Annotated Walk-Through: A Nanobody Against a Bacterial CoA-Binding Domain-Containing Protein

The target is a bacterial CoA-binding domain-containing protein, and the binder is a nanobody, a single antibody domain that reaches its target mainly through three loops, CDR1 to CDR3. The site poses a mixed chemical problem. Its middle is greasy, built from leucine, valine, alanine and cysteine, with a proline and a phenylalanine to one side, while lysine, aspartate and glutamate sit around it. A binder has to cover the greasy part with well-fitted nonpolar side chains without stranding the charged groups nearby. All structures and binding outcomes described here were computed, not measured.

Target sequence: MDLKEIMNYKTYVVLGSTDNEEKYAYKIKKTLLENDCLAVGVPKDYQSIDEVPFEIDVLDFCINPKFGLELLKNSTKNIKAAVFQPGAENQDIENILKEKNIPFIKGCLLVGCSLYGKK

Starting nanobody sequence: QVQLQESGGGLVQAGGSLRLSCAASERTSSIFAVGWFRQAPGREREFLAQIYRPAGVTYYAESVKDRTTISRDNAKNTVYLEMNNLNADDTGIYFCAALVGAGRPRPGEFDYWGQGTQVTVSS

Here is the predicted structure of the unmutated complex.
């Protein structure tokens, strides 16, 4: 799985400060929406992953790994793939993703949208 | 400010189908999400389905997903709800609702609501 394959998905949950225009999570959510992807933020738009009212294709970790781990541990939602933004990686998160059979990559979704986006 | 007008209600035979329309005063391509709800007499309002502007992603209540379709026609600024195999429990007032901003689209948090259209299912 690579960034091109990720950008074929339509629904995204961005873990991070998606309401702060100075943060990467905000820019990622905005850019996804501009490229005809459905994107919402956790915990800012919804307090948890399980509250998201659509099927989740991609879970994007753009948050302190300790908080990302906590959000993932408390989720029972089906997730097709995960992406880590720089600095969001965590071995415990990766172990949970492997247990759930969720493939994951490290990659910049802004780059993905720039290269493969559906404007 | 979005005004919503439901139409297509009325009397329907059991086992039949309905097709409701929700016409919007703003372009549907600028509305982030449109949802359909219904309310039977003496019951709380029930979420049925919603459609999101990005990618036309749809989401359905589990109780109706096997016989319900939500769709959008941006040329007509209209969102449709189709439901098949109707029964008496489907009788009620059907409402459409809209969320305009790229906000937090969840059931019950829509900004604008239509006045509703009555659907009555007869045997």
């Amino acid at each position: 799985m690579d960034l091109k394959e990720i950008m074929n998905y339509k629904t995204y949950v961005v873990l991070g400060s998606t309401d702060n225009e100075e943060k990467y999570a905000y820019k990622i959510k905005k850019t996804l929406l501009e490229n005809d992807c459905l994107a919402v933020g956790v915990p800012k738009d919804y307090q948890s992953i399980d509250e998201v009212p659509f099927e989740i294709d991609v879970l994007d970790f753009c948050i302190n790994p300790k908080f990302g781990l906590e959000l993932l541990k408390n989720s029972t939602k089906n997730i097709k793939a995960a992406v880590f933004q720089p600095g969001a990686e965590n071995q415990d998160i990766e172990n949970i993703l492997k247990e759930k059979n969720i493939p994951f990559i490290k990659g910049c979704l802004l780059v993905g949208c720039s290269l493969y986006g559906k404007k | 400010q979005v005004q919503l007008q439901e139409s297509g209600g009325g009397l329907v035979q059991a086992g039949g189908s309905l097709r409701l329309s929700c016409a919007a005063s703003e372009r549907t391509s600028s509305i982030f999400a449109v949802g359909w709800f219904r309310q039977a007499p003496g019951r709380e309002r029930e979420f049925l389905a919603q459609i999101y502007r990005p990618a036309g992603v749809t989401y359905y209540a589990e109780s109706v997903k096997d016989r319900t379709t939500i769709s959008r026609d941006n040329a007509k600024n209209t969102v449709y709800l189709e439901m098949n195999n109707l029964n008496a429990d489907d009788t009620g007032i059907y409402f459409c609702a809209a969320l305009v901003g790229a906000g937090r689209p969840r059931p019950g948090e829509f900004d604008y609501w239509g006045q509703g259209t009555q659907v009555t299912v007869s045997s």

Residues are numbered sequentially along each chain, not by an antibody scheme. In the starting model, binder F32 in CDR1 rested on target L38. The rest of the main contacts came from CDR2: Y52 lay against L38 and F54 and hydrogen-bonded to the backbone of P53, P54 covered C37 and L38, A55 sat on K10 and made a backbone hydrogen bond to D36, V57 touched T11 and L38, and Y59 met P53 and F54. Each round below altered the running best.

Round 1. Y59R+A102T, one mutation in CDR2 and one in CDR3, was a far better predicted binder than the starting design, and both changes were carried forward. Y59 had touched P53 and F54; R59 kept only P53. A102 had merely grazed K29 and L33, whereas T102 hydrogen-bonded to K29 and lay against it, perhaps because threonine has a polar group that alanine lacks. Y52 lost its hydrogen bond to the P53 backbone. The pair could not show which mutation mattered.

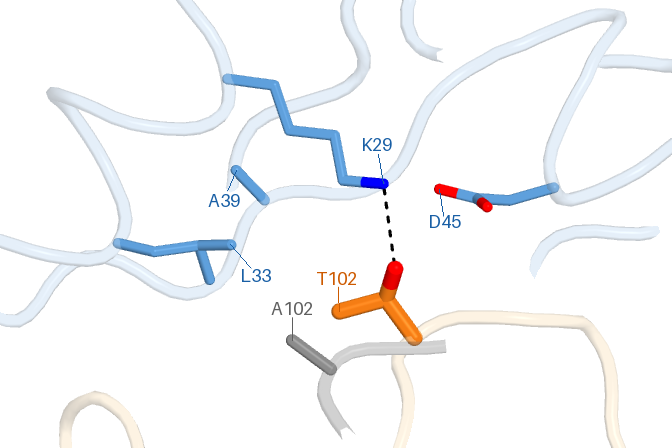
A102T beside target residues K29, L33, A39 and D45, with the old side chain in gray, the new one in orange and the target in blue. These views use one predicted model apiece and draw its polar contacts as dashes; only those that persist from model to model count as bonds in the text.

Round 2. R59Y, which restored the original CDR2 residue while keeping T102, was far inferior to the running best by the score, so R59 stayed. This isolated position 59: with T102 present, arginine was strongly preferred to tyrosine. The direct contacts do not say why, since Y59 still rested on P53. The losses lay elsewhere, in T102's contacts with K29 and P105's contact with Y46.

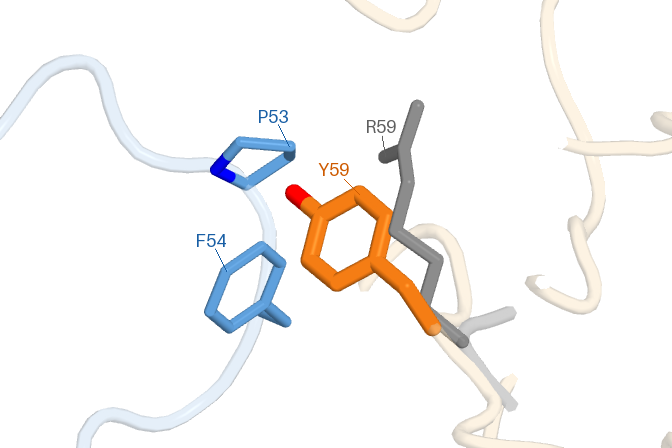
R59Y beside target residues P53 and F54.

Round 3. R59Y+R104G, pairing the same CDR2 mutation with one in CDR3, underperformed the running best in silico and was dropped. Y59 now met both P53 and F54. R104 had lain against D45 and Y46, and G104 only brushed them, as expected of a residue with no side chain. T102 again lost its packing on K29, and P105 its contact with Y46. Because R59Y had already done badly alone, this result cannot be charged to G104.

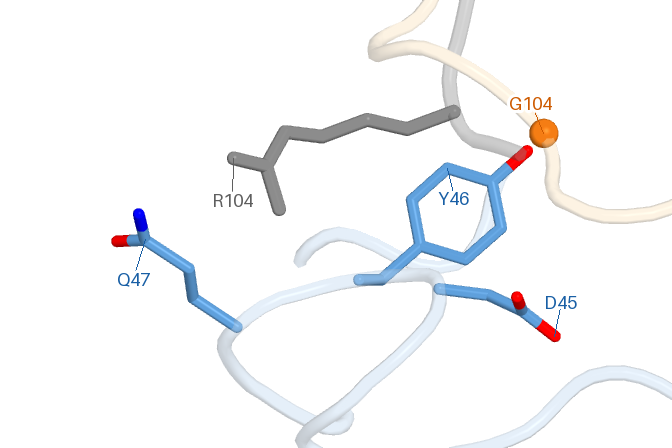
R104G beside target residues D45, Y46 and Q47.

Round 4. F32V, in CDR1, was strongly disfavored by the calculation, and F32 was kept. F32 had rested on L38, in the greasy middle of the site. With valine there, the model could not settle on a trustworthy placement of the binder, so no new contacts can be read. Valine is also nonpolar, which suggests that the larger size of phenylalanine, its aromatic ring, or both were needed.

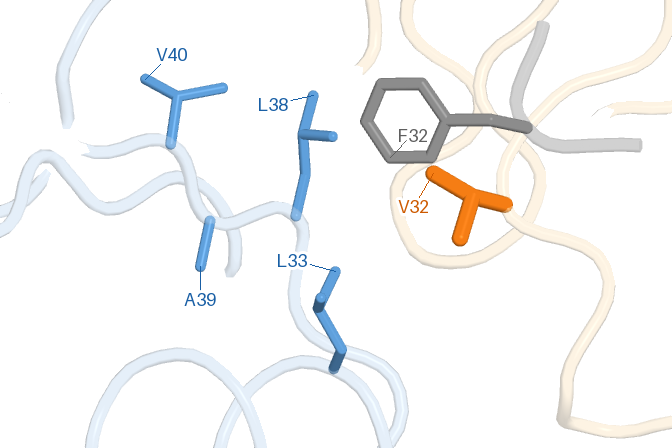
F32V beside target residues L33, L38, A39 and V40.

Round 5. F32N, at the same CDR1 position, was also a far poorer predicted binder than the running best, and it was not kept. The contact at stake was again F32 against L38, and again no reliable placement emerged. Asparagine is both smaller than phenylalanine and polar, a likely mismatch for a leucine.

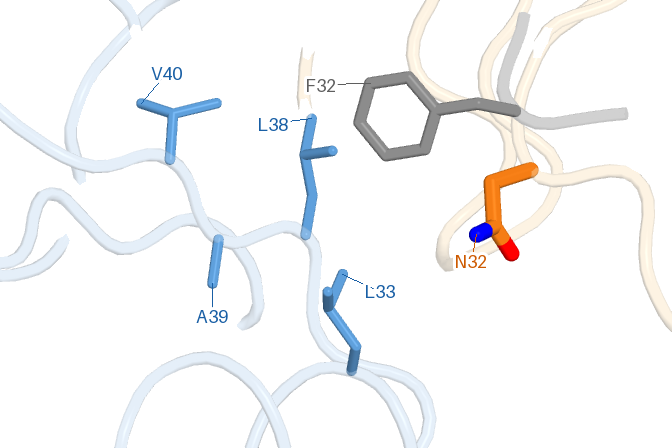
F32N beside target residues L33, L38, A39 and V40.

Round 6. P54Y+T102P, in CDR2 and CDR3, outperformed the running best in silico, and both mutations joined R59 in the new running best. P54 had touched L38; Y54 reached L33, C37 and L38, plausibly because its side chain is larger. T102 gave up its hydrogen bond and packing with K29, while P102 settled against V40 and D45. R104 and P105 both lost contact with Y46. The gain outweighed those losses, but the two mutations were never separated, so neither can claim it.

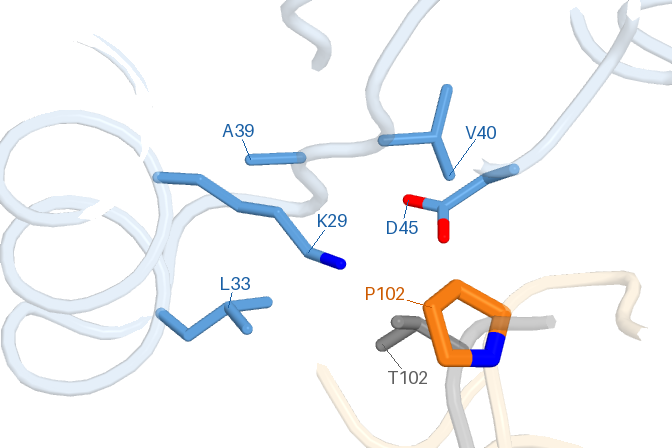
T102P beside target residues K29, L33, A39, V40 and D45.

Round 7. A55V+P107F, in CDR2 and CDR3, was far inferior to the running best by the score, and neither mutation was kept. A55 had sat on K10 while its backbone hydrogen-bonded to D36, and P107 had lain against Y46 and E51. The double mutant gave no dependable placement. Both new side chains are larger than the old ones, so crowding is a reasonable suspicion, but the pair does not show where.

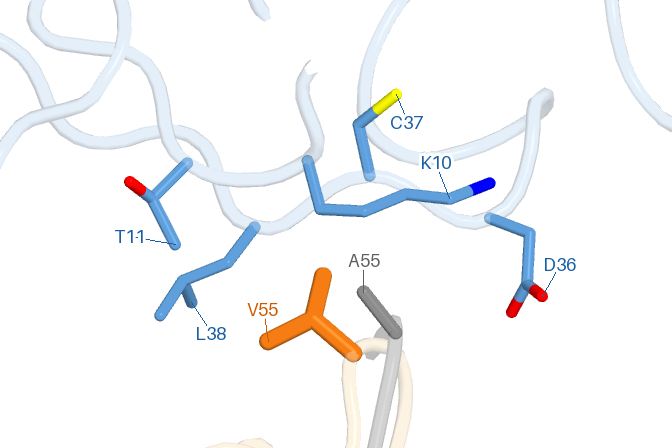
A55V beside target residues K10, T11, D36, C37 and L38.

Round 8. A55E, a lone CDR2 mutation, was strongly disfavored by the calculation, and A55 remained. On paper, glutamate might have paired with the positive charge of K10. Yet the model found no credible placement, and alanine's contacts with K10 and D36 had no visible replacement. The likeliest reason is size: a small residue fits here, and glutamate is much longer.

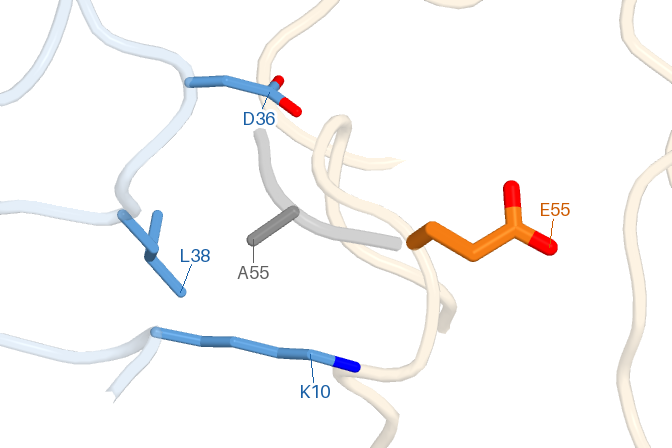
A55E beside target residues K10, D36 and L38.

Round 9. V57W, also in CDR2, was a far poorer predicted binder than the running best and was rejected. V57 had touched T11 and L38, a modest nonpolar contact. Tryptophan is nonpolar too, but far bulkier, and no convincing placement was found for it. That points to limited room at this position rather than to a dislike of greasy side chains.

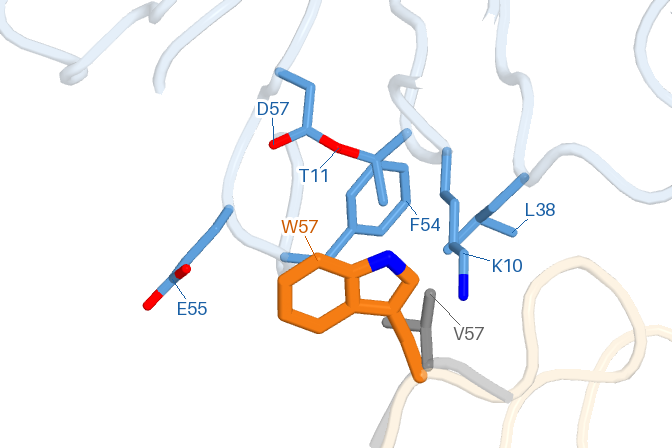
V57W beside target residues K10, T11, L38, F54, E55 and D57.

Round 10. Y54H, in CDR2, was neither favored nor disfavored by the calculation; it scored about the same as the running best, which kept Y54. Y54 had covered L33, C37 and L38. H54 held all three and also touched D36. Both residues carry a flat aromatic ring, which may be why one could stand in for the other.

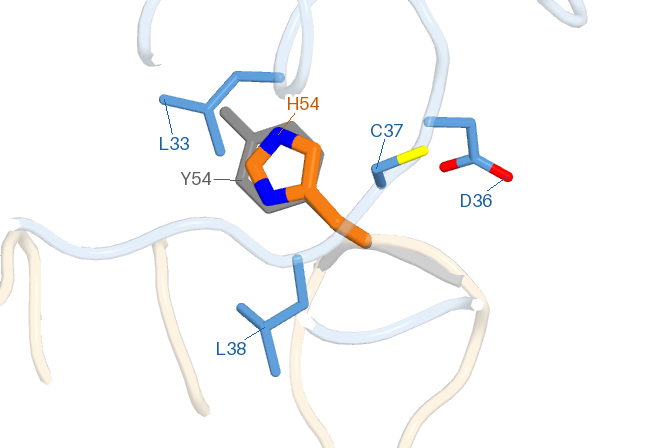
Y54H beside target residues L33, D36, C37 and L38.

Round 11. R53S, next door in CDR2, performed on a par with the running best in silico, and R53 was retained. Arginine had only skimmed D36, and so did serine. Opposite charges might suggest a useful attraction between R53 and D36, but the model showed no firm contact to lose, which probably explains the indifference.

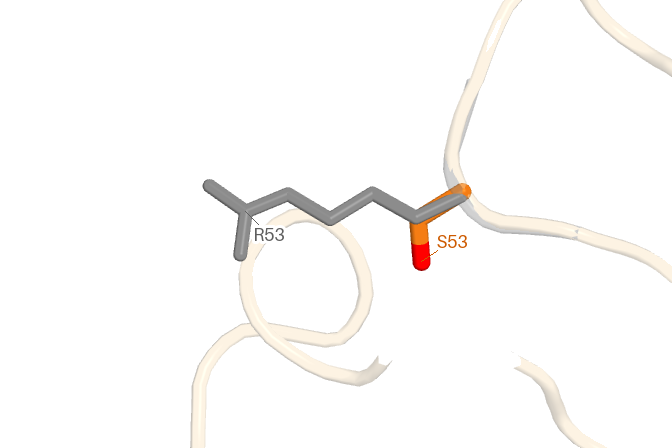
R53S, with no target residue close enough to be drawn.

Round 12. Y54V+G103V, in CDR2 and CDR3, was far inferior to the running best by the score and was not carried forward. Y54 had spanned L33, C37 and L38, while G103 had only grazed D45 and Y46. The model offered no secure placement for the double mutant. Valine is nonpolar but has no ring and covers less than tyrosine, a possible cause at position 54. The change at G103 could equally have contributed.

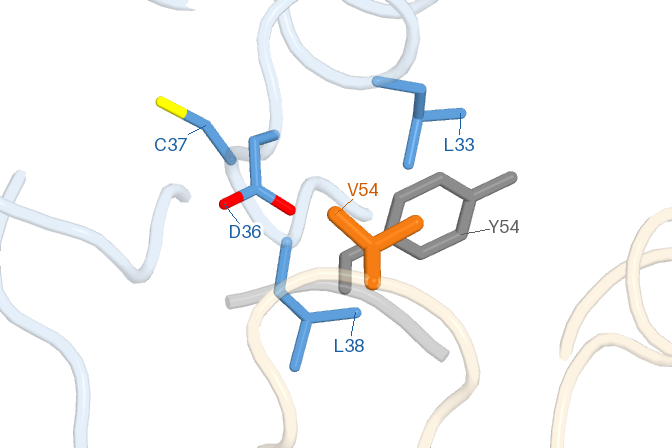
Y54V beside target residues L33, D36, C37 and L38.

Round 13. Y52G+Y54N, both in CDR2, underperformed the running best by a wide margin in silico, and both tyrosines stayed. Y52 had lain against L38 and F54, and Y54 against L33, C37 and L38. The pair removed two aromatic rings from the greasy part of the site at once, and no reliable placement remained. Loss of nonpolar cover is the plain inference, though the share due to each position is unknown.

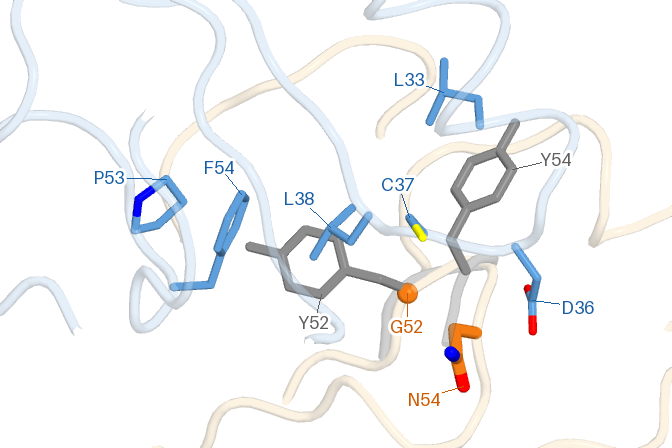
Y52G+Y54N laid onto the earlier design's pose, beside target residues L33, D36, C37, L38, P53 and F54.

Round 14. Y52F, a single CDR2 mutation, was an equally good predicted binder, so the running best kept Y52. Phenylalanine is tyrosine without its hydroxyl. F52 held the contacts with L38 and F54 and added P53, while R59 gained a hydrogen bond to the P53 backbone. The even result suggests that the ring of Y52 counted for more than its hydroxyl.

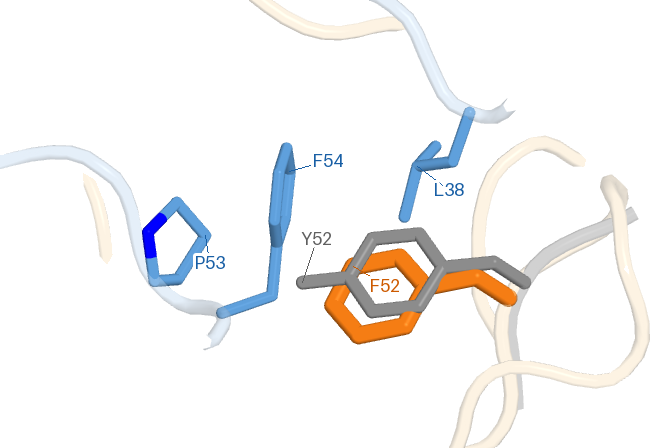
Y52F beside target residues L38, P53 and F54.

Round 15. R59F, in CDR2, was favored by the calculation over the running best, and F59 was carried forward alongside Y54 and P102. Both R59 and F59 rested on P53. Elsewhere, the backbone of G103 gained a hydrogen bond to Y46, and R104 formed a salt bridge with E51. A nonpolar ring suits a proline, but tyrosine has a ring as well and had done poorly here in an earlier background, so aromaticity alone does not explain the gain.

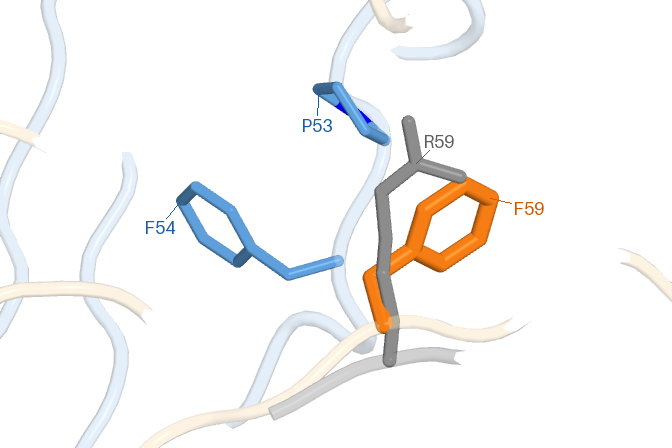
R59F beside target residues P53 and F54.

Round 16. F32A, in CDR1, was a far poorer predicted binder than the running best, and F32 was kept once more. F32's contact with L38 disappeared, and A32 held nothing on the target steadily. Y54 also lost C37, and P102 lost V40. Alanine is nonpolar but small, so it probably left part of the greasy surface uncovered.

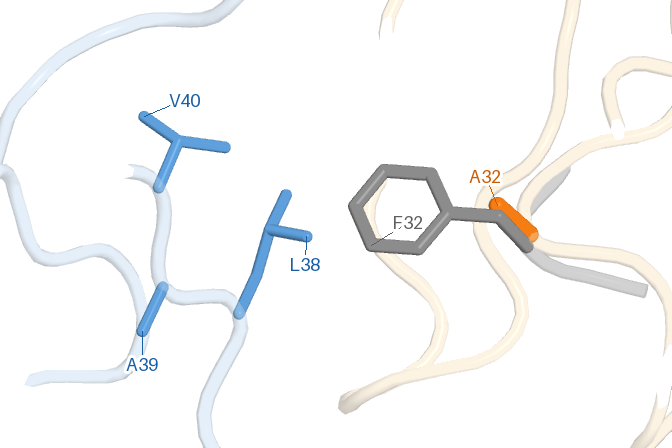
F32A beside target residues L38, A39 and V40.

Round 17. Y52S+G103I, in CDR2 and CDR3, was strongly disfavored by the calculation and was dropped. Y52 had covered L38 and F54, and the backbone of G103 had hydrogen-bonded to Y46. The model reached no trustworthy placement. Serine is small and polar where a large ring had been, which may have hurt, but bulky isoleucine in place of glycine is another candidate.

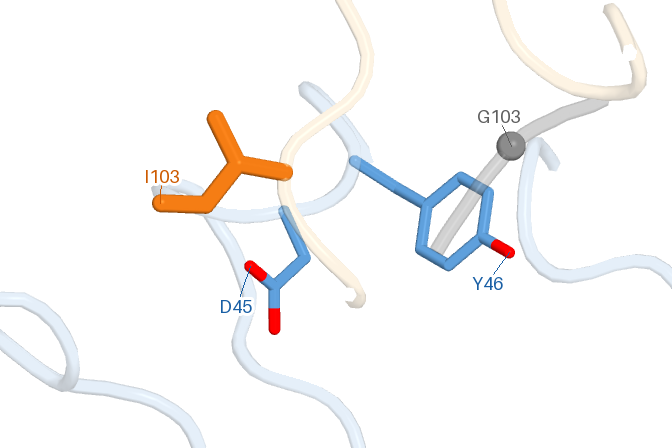
G103I laid onto the earlier design's pose, beside target residues D45 and Y46.

Round 18. Y52G+R104P, again in CDR2 and CDR3, was far inferior to the running best by the score, and neither mutation was kept. Glycine could not replace the ring that had lain on L38 and F54, and proline has no charge with which to keep R104's salt bridge to E51. Either loss could have mattered; with no credible placement, the model does not divide the blame.

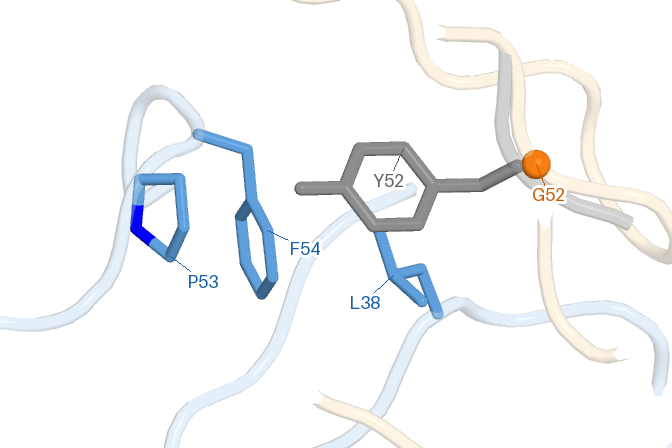
Y52G laid onto the earlier design's pose, beside target residues L38, P53 and F54.

The best design overall was therefore the one from round 15, which differed from the start by P54Y, Y59F and A102P and was a far better predicted binder than the starting nanobody.

Final nanobody sequence: QVQLQESGGGLVQAGGSLRLSCAASERTSSIFAVGWFRQAPGREREFLAQIYRYAGVTFYAESVKDRTTISRDNAKNTVYLEMNNLNADDTGIYFCAALVGPGRPRPGEFDYWGQGTQVTVSS

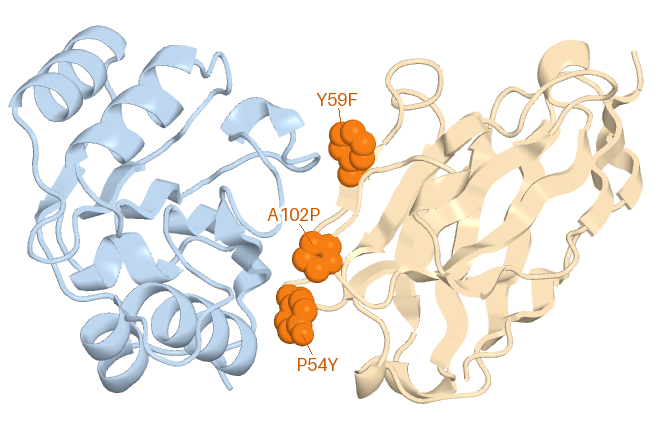
The whole final complex, with the target in pale blue, the binder in pale orange and the side chains that differ from the start shown as orange spheres.

What this target wants from a binder, as far as the predictions go, is nonpolar cover over its greasy center and close attention to size. The clearest demand was at position 32, where phenylalanine lay on L38 and valine, asparagine and alanine each failed badly on their own. Position 52 favored an aromatic ring against L38 and F54: phenylalanine matched tyrosine, while glycine and serine did badly, though only ever alongside another mutation. Position 54 accepted tyrosine or histidine over L33, C37 and L38; valine and asparagine fared badly there, again only in pairs.

Size limits mattered as much. Position 55 favored small alanine beside K10 and D36; glutamate failed alone, and valine failed with a partner. Position 57 favored valine over tryptophan against T11 and L38. At position 59, by P53, phenylalanine beat arginine and arginine beat tyrosine, but in different backgrounds, and the contacts do not fully explain that order.

The CDR3 lessons are softer. Proline at 102, against V40, D45 and Y46 in the final model, arrived together with Y54. Glycine at 103 and arginine at 104 made polar contacts with Y46 and E51, and are sensible to keep, but their replacements were tested only in pairs. Position 53 seemed free to vary, at least to serine. Overall, the predictions favor keeping the aromatic residues at 32, 52 and 54, keeping 55 and 57 compact, and avoiding small or polar replacements where a ring covers the greasy center.